The starting design was a 63-residue minibinder against a kinase from Halalkaliarchaeum. All structures and changes in binding described here came from prediction, not measurement.

Target: MGDPHGPGARVESSQNGSAQNGTAENGTAQNDPPAGGRIIAICGVPGVGKTTTAEWITDHLDGQLIRTDVIRKELFPDPSYTAEERRRTYAELFDRAFEVVSAGEVAVLDATFARRRFRDRLRDRAGDTDTDVEFVEVDCAEPIVRDRIAAREGASDADFEVYLYYRYRFDPVRGEHLTVDNSNGIAETYAQLEQYFSGVGTARAGRSAEPERTPEIEQPSEAE

Starting binder: QRLSREELLKSFITRLLRLLREGGSPEAFREFFEEFDENNKDDDELDDEFDQFFAKNSSFPID

Predicted complex (target, then binder):
Amino acid sequence: MGDPHGPGARVESSQNGSAQNGTAENGTAQNDPPAGGRIIAICGVPGVGKTTTAEWITDHLDGQLIRTDVIRKELFPDPSYTAEERRRTYAELFDRAFEVVSAGEVAVLDATFARRRFRDRLRDRAGDTDTDVEFVEVDCAEPIVRDRIAAREGASDADFEVYLYYRYRFDPVRGEHLTVDNSNGIAETYAQLEQYFSGVGTARAGRSAEPERTPEIEQPSEAE
Amino acid sequence: QRLSREELLKSFITRLLRLLREGGSPEAFREFFEEFDENNKDDDELDDEFDQFFAKNSSFPID
């Protein structure tokens, strides 16, 4: 049940006053501003269910999903999982993300981003190109993770151990970010995502004051 | 009194599995990881050993 969560748009209207060209679309901005690419970076401990969130966001923003586990296999068919391999995997993730952005599209990154240094590198590189980046941390309560792993067909011997190892060694996510609680079933997860992403591919307060520029996507303030 | 990295990995996994088998509480896991980190947190090569172990023995991506 995707209830209407206050679809109020506030600031989107007062851009270009091209009087000659009248607003063809009746009260909608003359054009949507040129799409600037943006990056939505998922982060979270292995086992918390990041893929559900990543896929929802990709579908709803018409984005391109880029996954570190796919990249790792492409770069290293027999991976050693050294720090250098991880660095190269994330470098390729960022290269692909910025190619998507340069085409004006949304890149959705499905990764752990457990280390602050990789989150900082993404933000630094995005700052260099004036690219909007939103981190979405996916969390899931430890007892729920344990129960879900115990119920999985094909669970590995170390699945809960890997969750614990990374959970207790995860660099805290600092700064502005979104948090999705995946502890309460998929409907509750989707309700949070709908609340965060209820606007045109963004929080509803994303309209920039510069009419010919891409509107800024900003952290939603709706659920408070 | 320092063990080799392989010995540390083996010891860690054995002790973690024992704690899991005994139904450890969240507090017990936190104490276990705090003790381990107190002695090993800045050893990047040990971190690589654990990443390799979990990548081979878990169904979840670790990147």
């Amino acid at each position: 049940m995707g209830d209407p969560h206050g679809p109020g748009a506030r600031v989107e209207s007062s851009q270009n006053g091209s009087a000659q060209n009248g607003t063809a679309e009746n009260g909608t901005a003359q054009n949507d501003p040129p799409a600037g690419g943006r990056i939505i970076a998922i982060c979270g401990v292995p086992g918390v269910g990041k893929t559900t969130t990543a896929e929802w966001i990709t579908d709803h923003l018409d984005g391109q999903l880029i996954r570190t586990d796919v990249i790792r296999k492409e770069l290293f068919p027999d991976p050693s999982y050294t720090a250098e391999e991880r660095r190269r995997t994330y470098a390729e993730l960022f290269d692909r993300a910025f190619e998507v952005v340069s085409a004006g599209e949304v890149a959705v990154l499905d990764a752990t981003f457990a280390r602050r240094r990789f989150r900082d590198r993404l933000r630094d590189r995005a700052g260099d190109t004036d690219t909007d980046v939103e981190f979405v941390e996916v969390d899931c309560a430890e007892p729920i993770v344990r129960d879900r792993i115990a119920a999985r067909e094909g669970a590995s011997d170390a699945d809960f151990e890997v969750y614990l190892y990374y959970r207790y060694r995860f660099d805290p996510v600092r700064g502005e970010h979104l948090t999705v609680d995946n502890s309460n079933g998929i409907a509750e997860t989707y309700a949070q995502l709908e609340q965060y992403f209820s606007g045109v591919g963004t929080a509803r307060a994303g309209r920039s004051a510069e009419p010919e520029r891409t509107p800024e996507i900003e952290q939603p303030s709706e659920a408070e | 009194q320092r063990l080799s990295r392989e010995e540390l990995l083996k010891s860690f996994i054995t002790r973690l599995l024992r704690l899991l088998r005994e139904g450890g509480s969240p507090e017990a896991f936190r104490e276990f990881f705090e003790e381990f980190d107190e002695n090993n947190k800045d050893d990047d090569e040990l971190d690589d050993e654990f990443d390799q172990f979990f990548a081979k023995n878990s169904s979840f991506p670790i990147d």

The binder's three helices lay against the target helix bearing Glu161, Leu164, Tyr165 and Tyr168, with aspartates reaching the target's Arg86 and Arg169. Its tail, residues 58 to 63, ran past the target's Asp159 and Pro46 and ended at Arg72 and Thr112. Below, replacements are always in the binder, residues numbered above 63 are always the target's, and the template is the best design up to that point.

## Variant 1: P26D/I62V

Pro26, in helix 2, grazed the target's Tyr168, and Ile62 lay against Tyr81 and Tyr166. Versus the starting design, this variant was predicted to be the stronger binder, and it became the template. Asp26 formed a salt bridge with Arg167 and a hydrogen bond to Tyr168. The smaller Val62 kept both tyrosines, reached the target's Pro46 and hydrogen-bonded to Thr112 through its backbone. Either replacement could have helped.

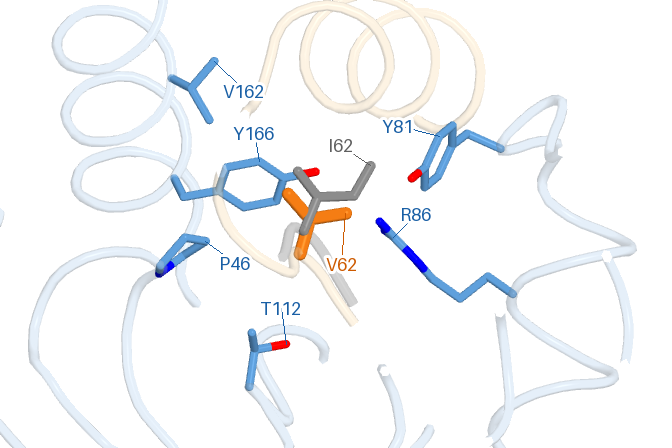
I62V among the target's Pro46, Tyr81, Thr112 and Tyr166, with the old side chain gray, the new one orange and target residues blue. Throughout, dashed lines are the polar contacts of just the one model drawn; the text goes by what most predictions agree on, which may be fewer bonds.

## Variant 2: F32A/F53W/F60I

Phe32 and Phe53 had no steady partners, while Phe60 nestled among the target's Pro46, Gly47, Ile149, Arg152 and Asp159. Judged against the template, the set conferred diminished predicted binding. The pose shifted, with Trp53 meeting Ala158 and Ile60 touching Ile149, Asp159 and Val162. Changing the size of two inward-facing or otherwise unengaged aromatics may have disturbed the binder's own packing.

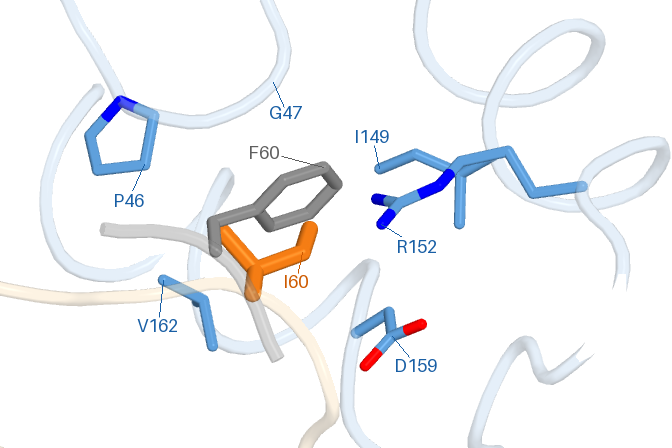
F60I with the target's Pro46, Ile149, Arg152 and Asp159.

## Variant 3: R30D/D37Q/F60L

Arg30 made no lasting contact, Asp37 paired with the target's Arg169, and Phe60 sat by Ile149 and Arg152. The combination was binding-neutral in the prediction and was not kept. Gln37 gave up the salt bridge, while Leu60 still met the target's Pro46, Arg152 and Asp159. Neither that bridge nor a ring at position 60 seemed essential.

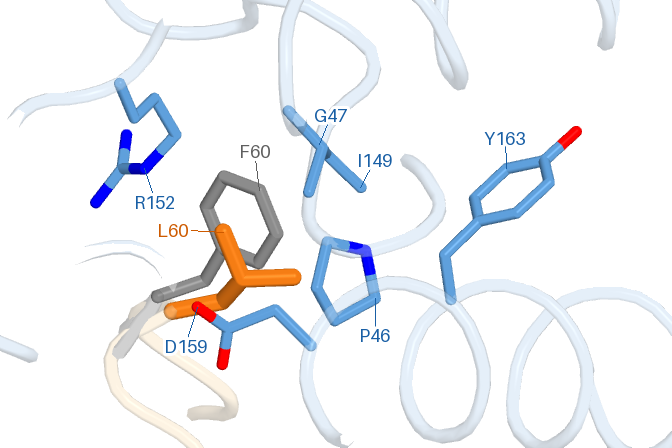
F60L with the target's Pro46, Arg152 and Asp159.

## Variant 4: R21A/F36Y

Arg21, in helix 1, had no steady partner, and Phe36 only brushed the target's Arg169. With R21A/F36Y, computed binding came out weaker than for the template. Tyr36 rested against Arg169 and Ala21 stayed clear of the target, so the contacts did not explain the loss.

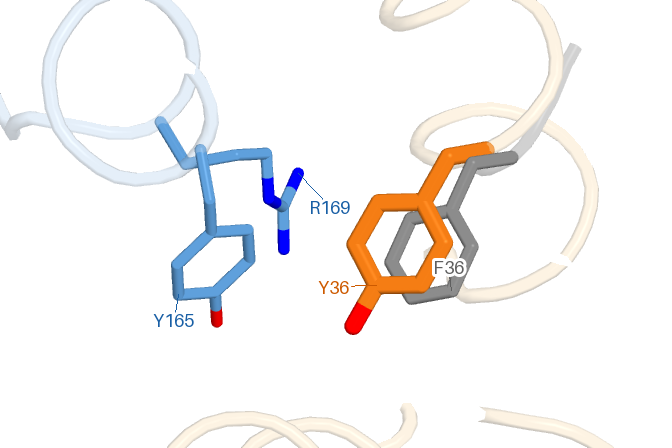
F36Y by the target's Tyr165 and Arg169, with the old binder laid onto the new pose.

## Variant 5: D26I/K56I/S58I/D63N

Asp26 held the target's Arg167 and Tyr168, Lys56 touched Ser80, and Ser58 touched Val162. The terminal Asp63 formed salt bridges with Arg72 and Arg86. The variant's predicted affinity was far lower than the template's, and it could not be placed reliably on the target. Removing acidic side chains from both ends of the interface was a plausible cause, though the isoleucines at 56 and 58 may have contributed.

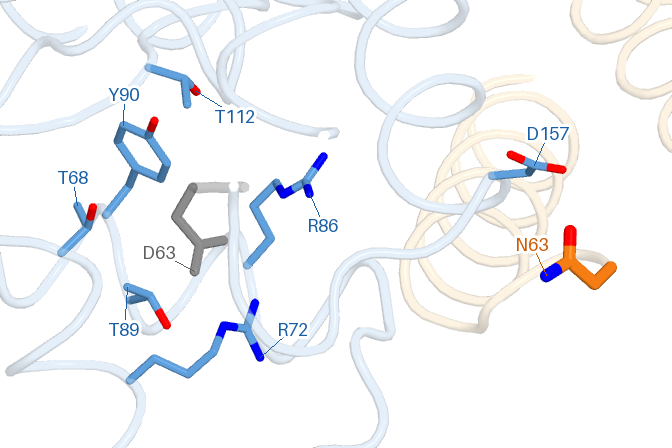
D63N by the target's Arg72, Arg86 and Thr112, with the variant laid onto the earlier design's pose.

## Variant 6: R30H/F54Y/S58V/S59W

Arg30 was unengaged, Phe54 covered the target's Val162 and Tyr165, Ser58 met Val162, and Ser59 hydrogen-bonded to Arg152 and Asp159. Versus the template, this was predicted to be a much weaker binder. The pose moved, and His30 found Glu142 and Tyr168, but Tyr54 left Tyr165 and Trp59 only skimmed Asp159. A bulky indole probably could not substitute for a small hydroxyl at this polar spot.

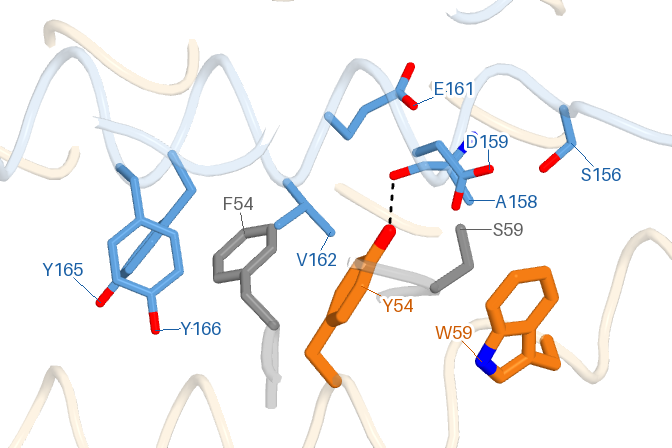
F54Y and S59W with the target's Asp159, Val162 and Tyr165.

## Variant 7: E27R/F50Y/D51N/D63E

Glu27 had no steady partner and Phe50 leaned on the target's Tyr165. Asp51 paired with Arg86 and Arg115, and Asp63 with Arg72 and Arg86. Judged against the template, the set conferred greatly diminished binding in the model. Tyr50 and Glu63 largely preserved the old contacts, but Asn51 lost its salt bridges and turned to Tyr81 and Tyr166. Neutralizing an acid between arginines was the clearest suspect, although the longer Glu63 could also have strained the tail.

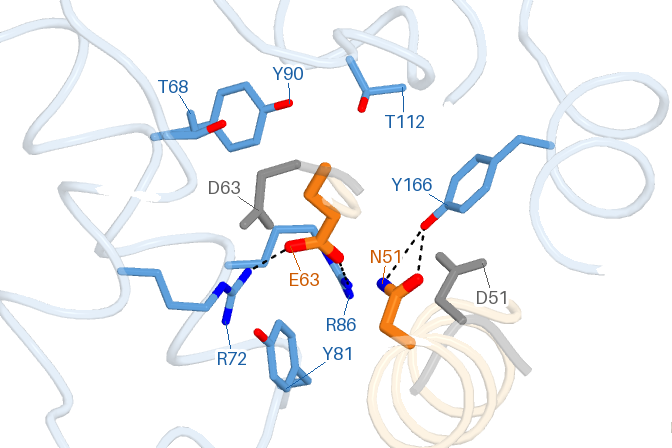
D63E and D51N with the target's Arg72, Tyr81, Arg86 and Tyr166.

## Variant 8: L20D/A55I/S58E/V62Q

Leu20 lay against the target's Glu161 and Leu164, Ala55 against Tyr81, Ser58 against Val162, and Val62 among the target's Pro46, Tyr81 and Tyr166. The set was a predicted loss for binding. In a shifted pose, Asp20 paired with Arg146 and Ile55 reached Arg86, but Gln62 had no lasting partner. Polar side chains at 20 and 62 likely suited their largely hydrophobic surroundings poorly.

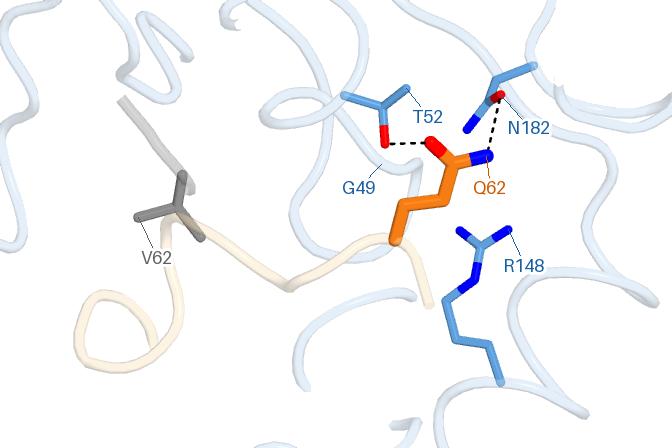
V62Q with the target's Gly49, Thr52, Arg148 and Asn182, the old binder laid onto the new pose.

## Variant 9: N57L/F60Y/P61R

Asn57 lightly touched the target's Ala158, Asp159 and Val162, Phe60 sat by Ile149 and Arg152, and Pro61 rested on Asp69. With these replacements, predicted binding came out weaker than for the template. Leu57 and Tyr60 kept most of the old contacts, and Arg61 even added a salt bridge to Asp69, leaving the decline unexplained.

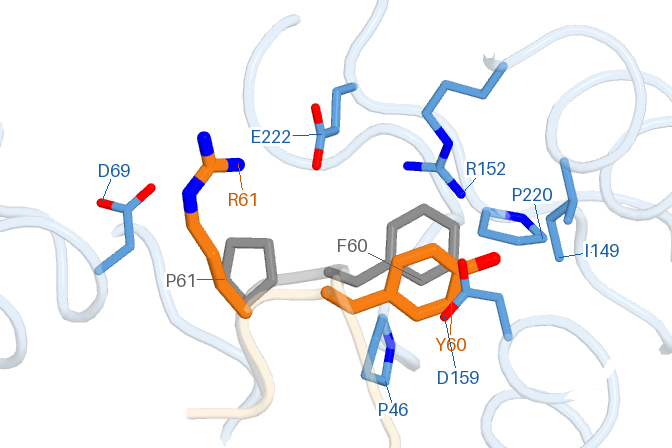
F60Y and P61R with the target's Pro46, Asp69, Arg152 and Asp159.

## Variant 10: F29L/D37L/F50M/P61S

Phe29 contacted the target's Tyr168, Asp37 paired with Arg169, Phe50 met Tyr165, and Pro61 met Asp69. The variant's modelled affinity was about the same as that of the template, which stayed in place. Leu29 moved to Phe160 and Leu164, Leu37 lay along Tyr168 and Arg169, and Met50 and Ser61 kept their predecessors' partners. New hydrophobic contact may have offset the lost salt bridges of Asp37 and Asp26.

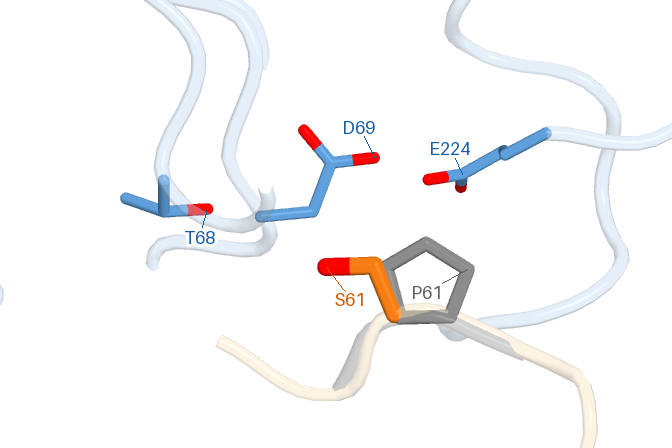
P61S beside the target's Thr68 and Asp69.

## Variant 11: R30D/F50M/S59T/F60I

Arg30 lacked a partner, Phe50 met the target's Tyr165, Ser59 bonded to Arg152 and Asp159, and Phe60 sat by Ile149 and Arg152. Versus the template, this variant was predicted to be the stronger binder, and it became the new template. Asp30 grazed Tyr168, Met50 stayed on Tyr165, Thr59 held Asp159, and Ile60 fitted against the target's Pro46, Ile149 and Asp159. The β-branched residues may have steadied the tail. However, F60I had also appeared in the unfavorable variant 2, and no single replacement could be credited.

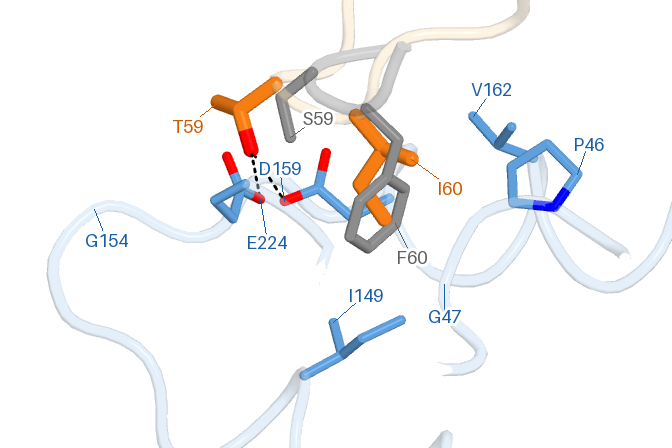
F60I and S59T with the target's Pro46, Ile149 and Asp159.

## Variant 12: R18K/N40G/P61S

Arg18 and the loop residue Asn40 made no steady target contact, and Pro61 rested on the target's Asp69. Judged against the template, the set conferred improved predicted binding and was carried forward. Ser61 only skimmed the target's Pro46 and Asp69, while Asp63 settled against Asp69 and Arg72. Freer backbones in the loop and tail may have eased the fit, though the contacts offered little evidence.

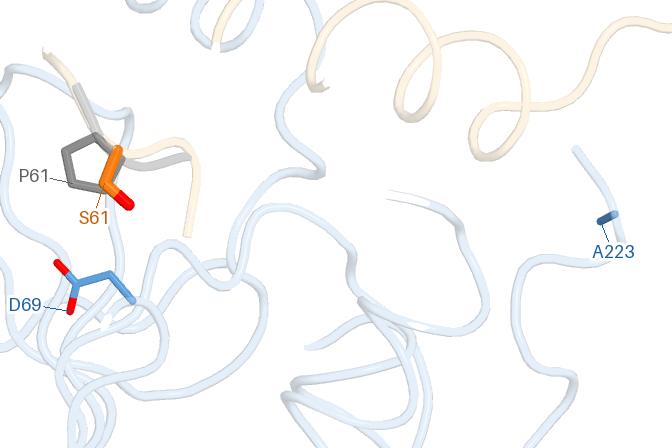
P61S beside the target's Asp69.

## Variant 13: F29W/A55L/N57D/D63E

Phe29 touched the target's Tyr168 and Ala55 touched Tyr81. Asn57's backbone bonded to Ser156, and Asp63 engaged Thr68, Arg72 and Thr112. The set was a large predicted loss for binding, and no dependable pose emerged. Larger side chains at 29, 55 and 63 may have crowded the interface. As in variant 7, keeping the charge at 63 did not ensure a good result.

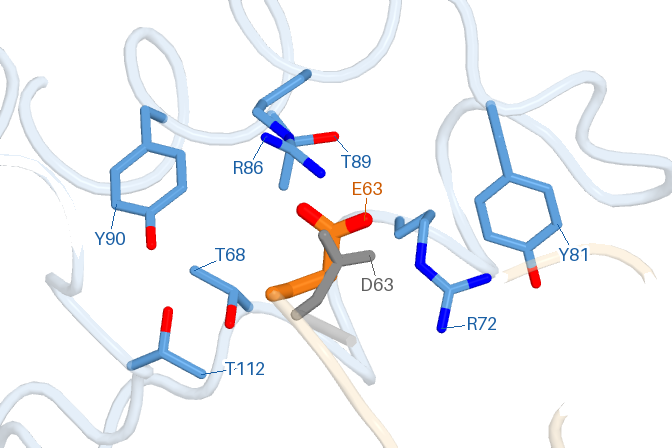
D63E with the target's Thr68, Arg72, Arg86 and Thr112.

## Variant 14: R21K/D48S/N57H/I60L

In this template Arg21 paired with the target's Glu161, while Asp48 paired with Arg86 and hydrogen-bonded to the Ala83 backbone. Asn57 bonded to Ser156, and Ile60 lay by Ile149 and Val162. With these replacements, computed binding came out far weaker than for the template. His57 kept its backbone bond, but Lys21 only brushed Glu161, Leu60 left Ile149, and Ser48 lost Arg86 and Ala83. Leucine at 60 had been tolerated in variant 3, so the lost salt bridges seemed likelier causes.

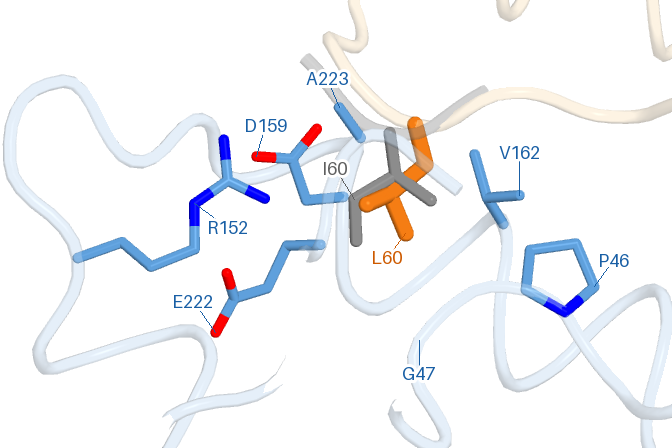
I60L with the target's Pro46, Asp159 and Val162.

## Variant 15: L16I/F29K

Leu16 rested on the target's Tyr165 and Phe29 on Tyr168. The variant's expected affinity was far lower than the template's. Ile16 fell out of contact, while Lys29 still reached Tyr168. A charged side chain in this hydrophobic patch, or β-branching in helix 1, may have loosened the binder's helices and their grip on the tyrosines.

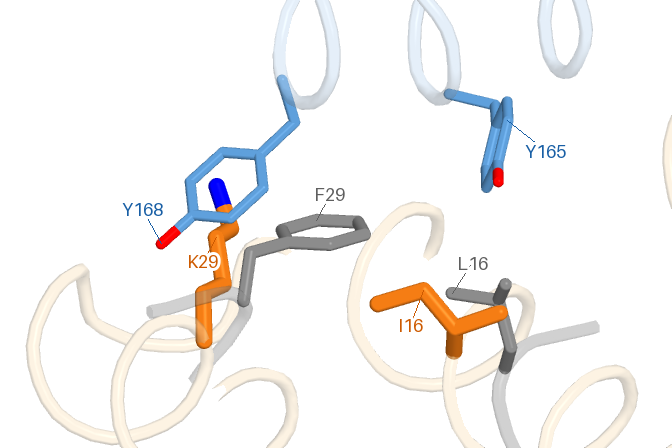
F29K and L16I with the target's Tyr165 and Tyr168.

## Variant 16: F12Y/F29K/D48G

Phe12 had no steady partner, Phe29 met the target's Tyr168, and Asp48 held Thr82, Ala83 and Arg86. Versus the template, this was predicted to be a much weaker binder. Tyr12 remained unengaged and Lys29 stayed by Tyr168, while Gly48 merely grazed Tyr81 and Arg86. Glycine removed the carboxylate and probably destabilized helix 3, although F29K could also account for the loss.

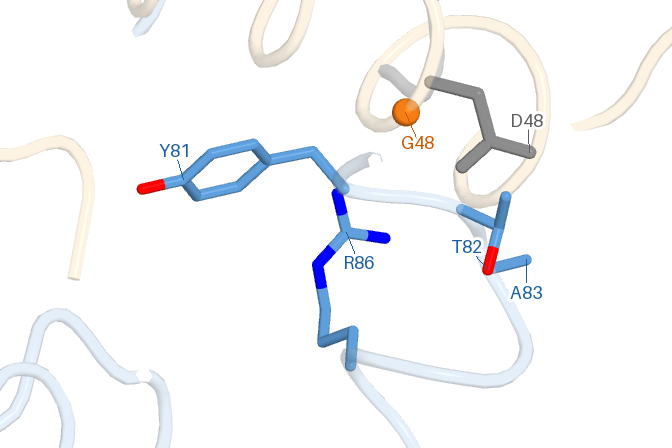
D48G with the target's Tyr81, Thr82, Ala83 and Arg86.

## Variant 17: S25Q/F33M/D37S/S61G

Ser25 brushed the target's Tyr168, Phe33 spanned Tyr165, Tyr168 and Arg169, Asp37 paired with Arg169, and Ser61 skimmed Asp69. Judged against the template, the set conferred greatly diminished predicted binding. Gln25 and Ser37 had no lasting partners, Gly61 only grazed the target's Pro46, and Met33 retained just Tyr168. Asp26 also lost its hold on Tyr168. Since Asp37 had been replaceable in variants 3 and 10, losing the broad ring at 33 was the more plausible cause.

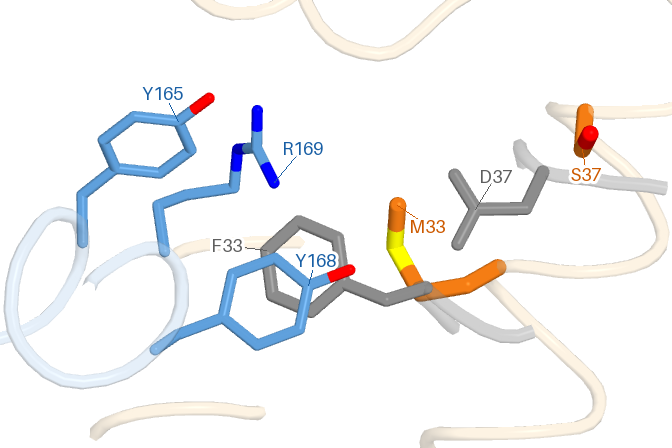
F33M and D37S with the target's Tyr165, Tyr168 and Arg169.

## The best design and what the target favors

Variant 12 was the best overall, carrying R18K/P26D/R30D/N40G/F50M/S59T/F60I/P61S/I62V. It was predicted to bind far better than the starting design, with a confidently modelled interface.

Final binder: QRLSREELLKSFITRLLKLLREGGSDEAFDEFFEEFDENGKDDDELDDEMDQFFAKNSTISVD

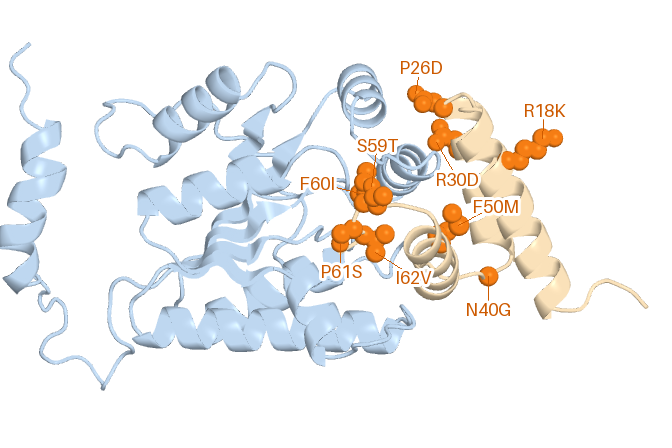
The whole final complex, with the target pale blue, the binder pale orange and side chains that differ from the start as orange spheres.

Because replacements came in groups, the preferences at single positions were inferences. The predictions favored a hydrophobic face against the target's Leu164, Tyr165 and Tyr168, made of the binder's Leu16, Leu20, Phe29, Phe33, Met50 and Phe54. They also favored acids facing the target's arginines: Asp26 at Arg167, Asp48 and Asp51 at Arg86, and Asp63 at Arg72. Asp37 was more dispensable.

In the tail, the predictions favored serine at 58, a small hydroxyl at 59 for the target's Asp159 and Arg152, and compact hydrophobic residues at 60 and 62, with Thr112 held through backbone hydrogen bonds. They argued against charge at 20 or 29, extra bulk at 55 or 58, tryptophan at 59, and replacing Asp48, Asp51 or Asp63, even with a close chemical relative.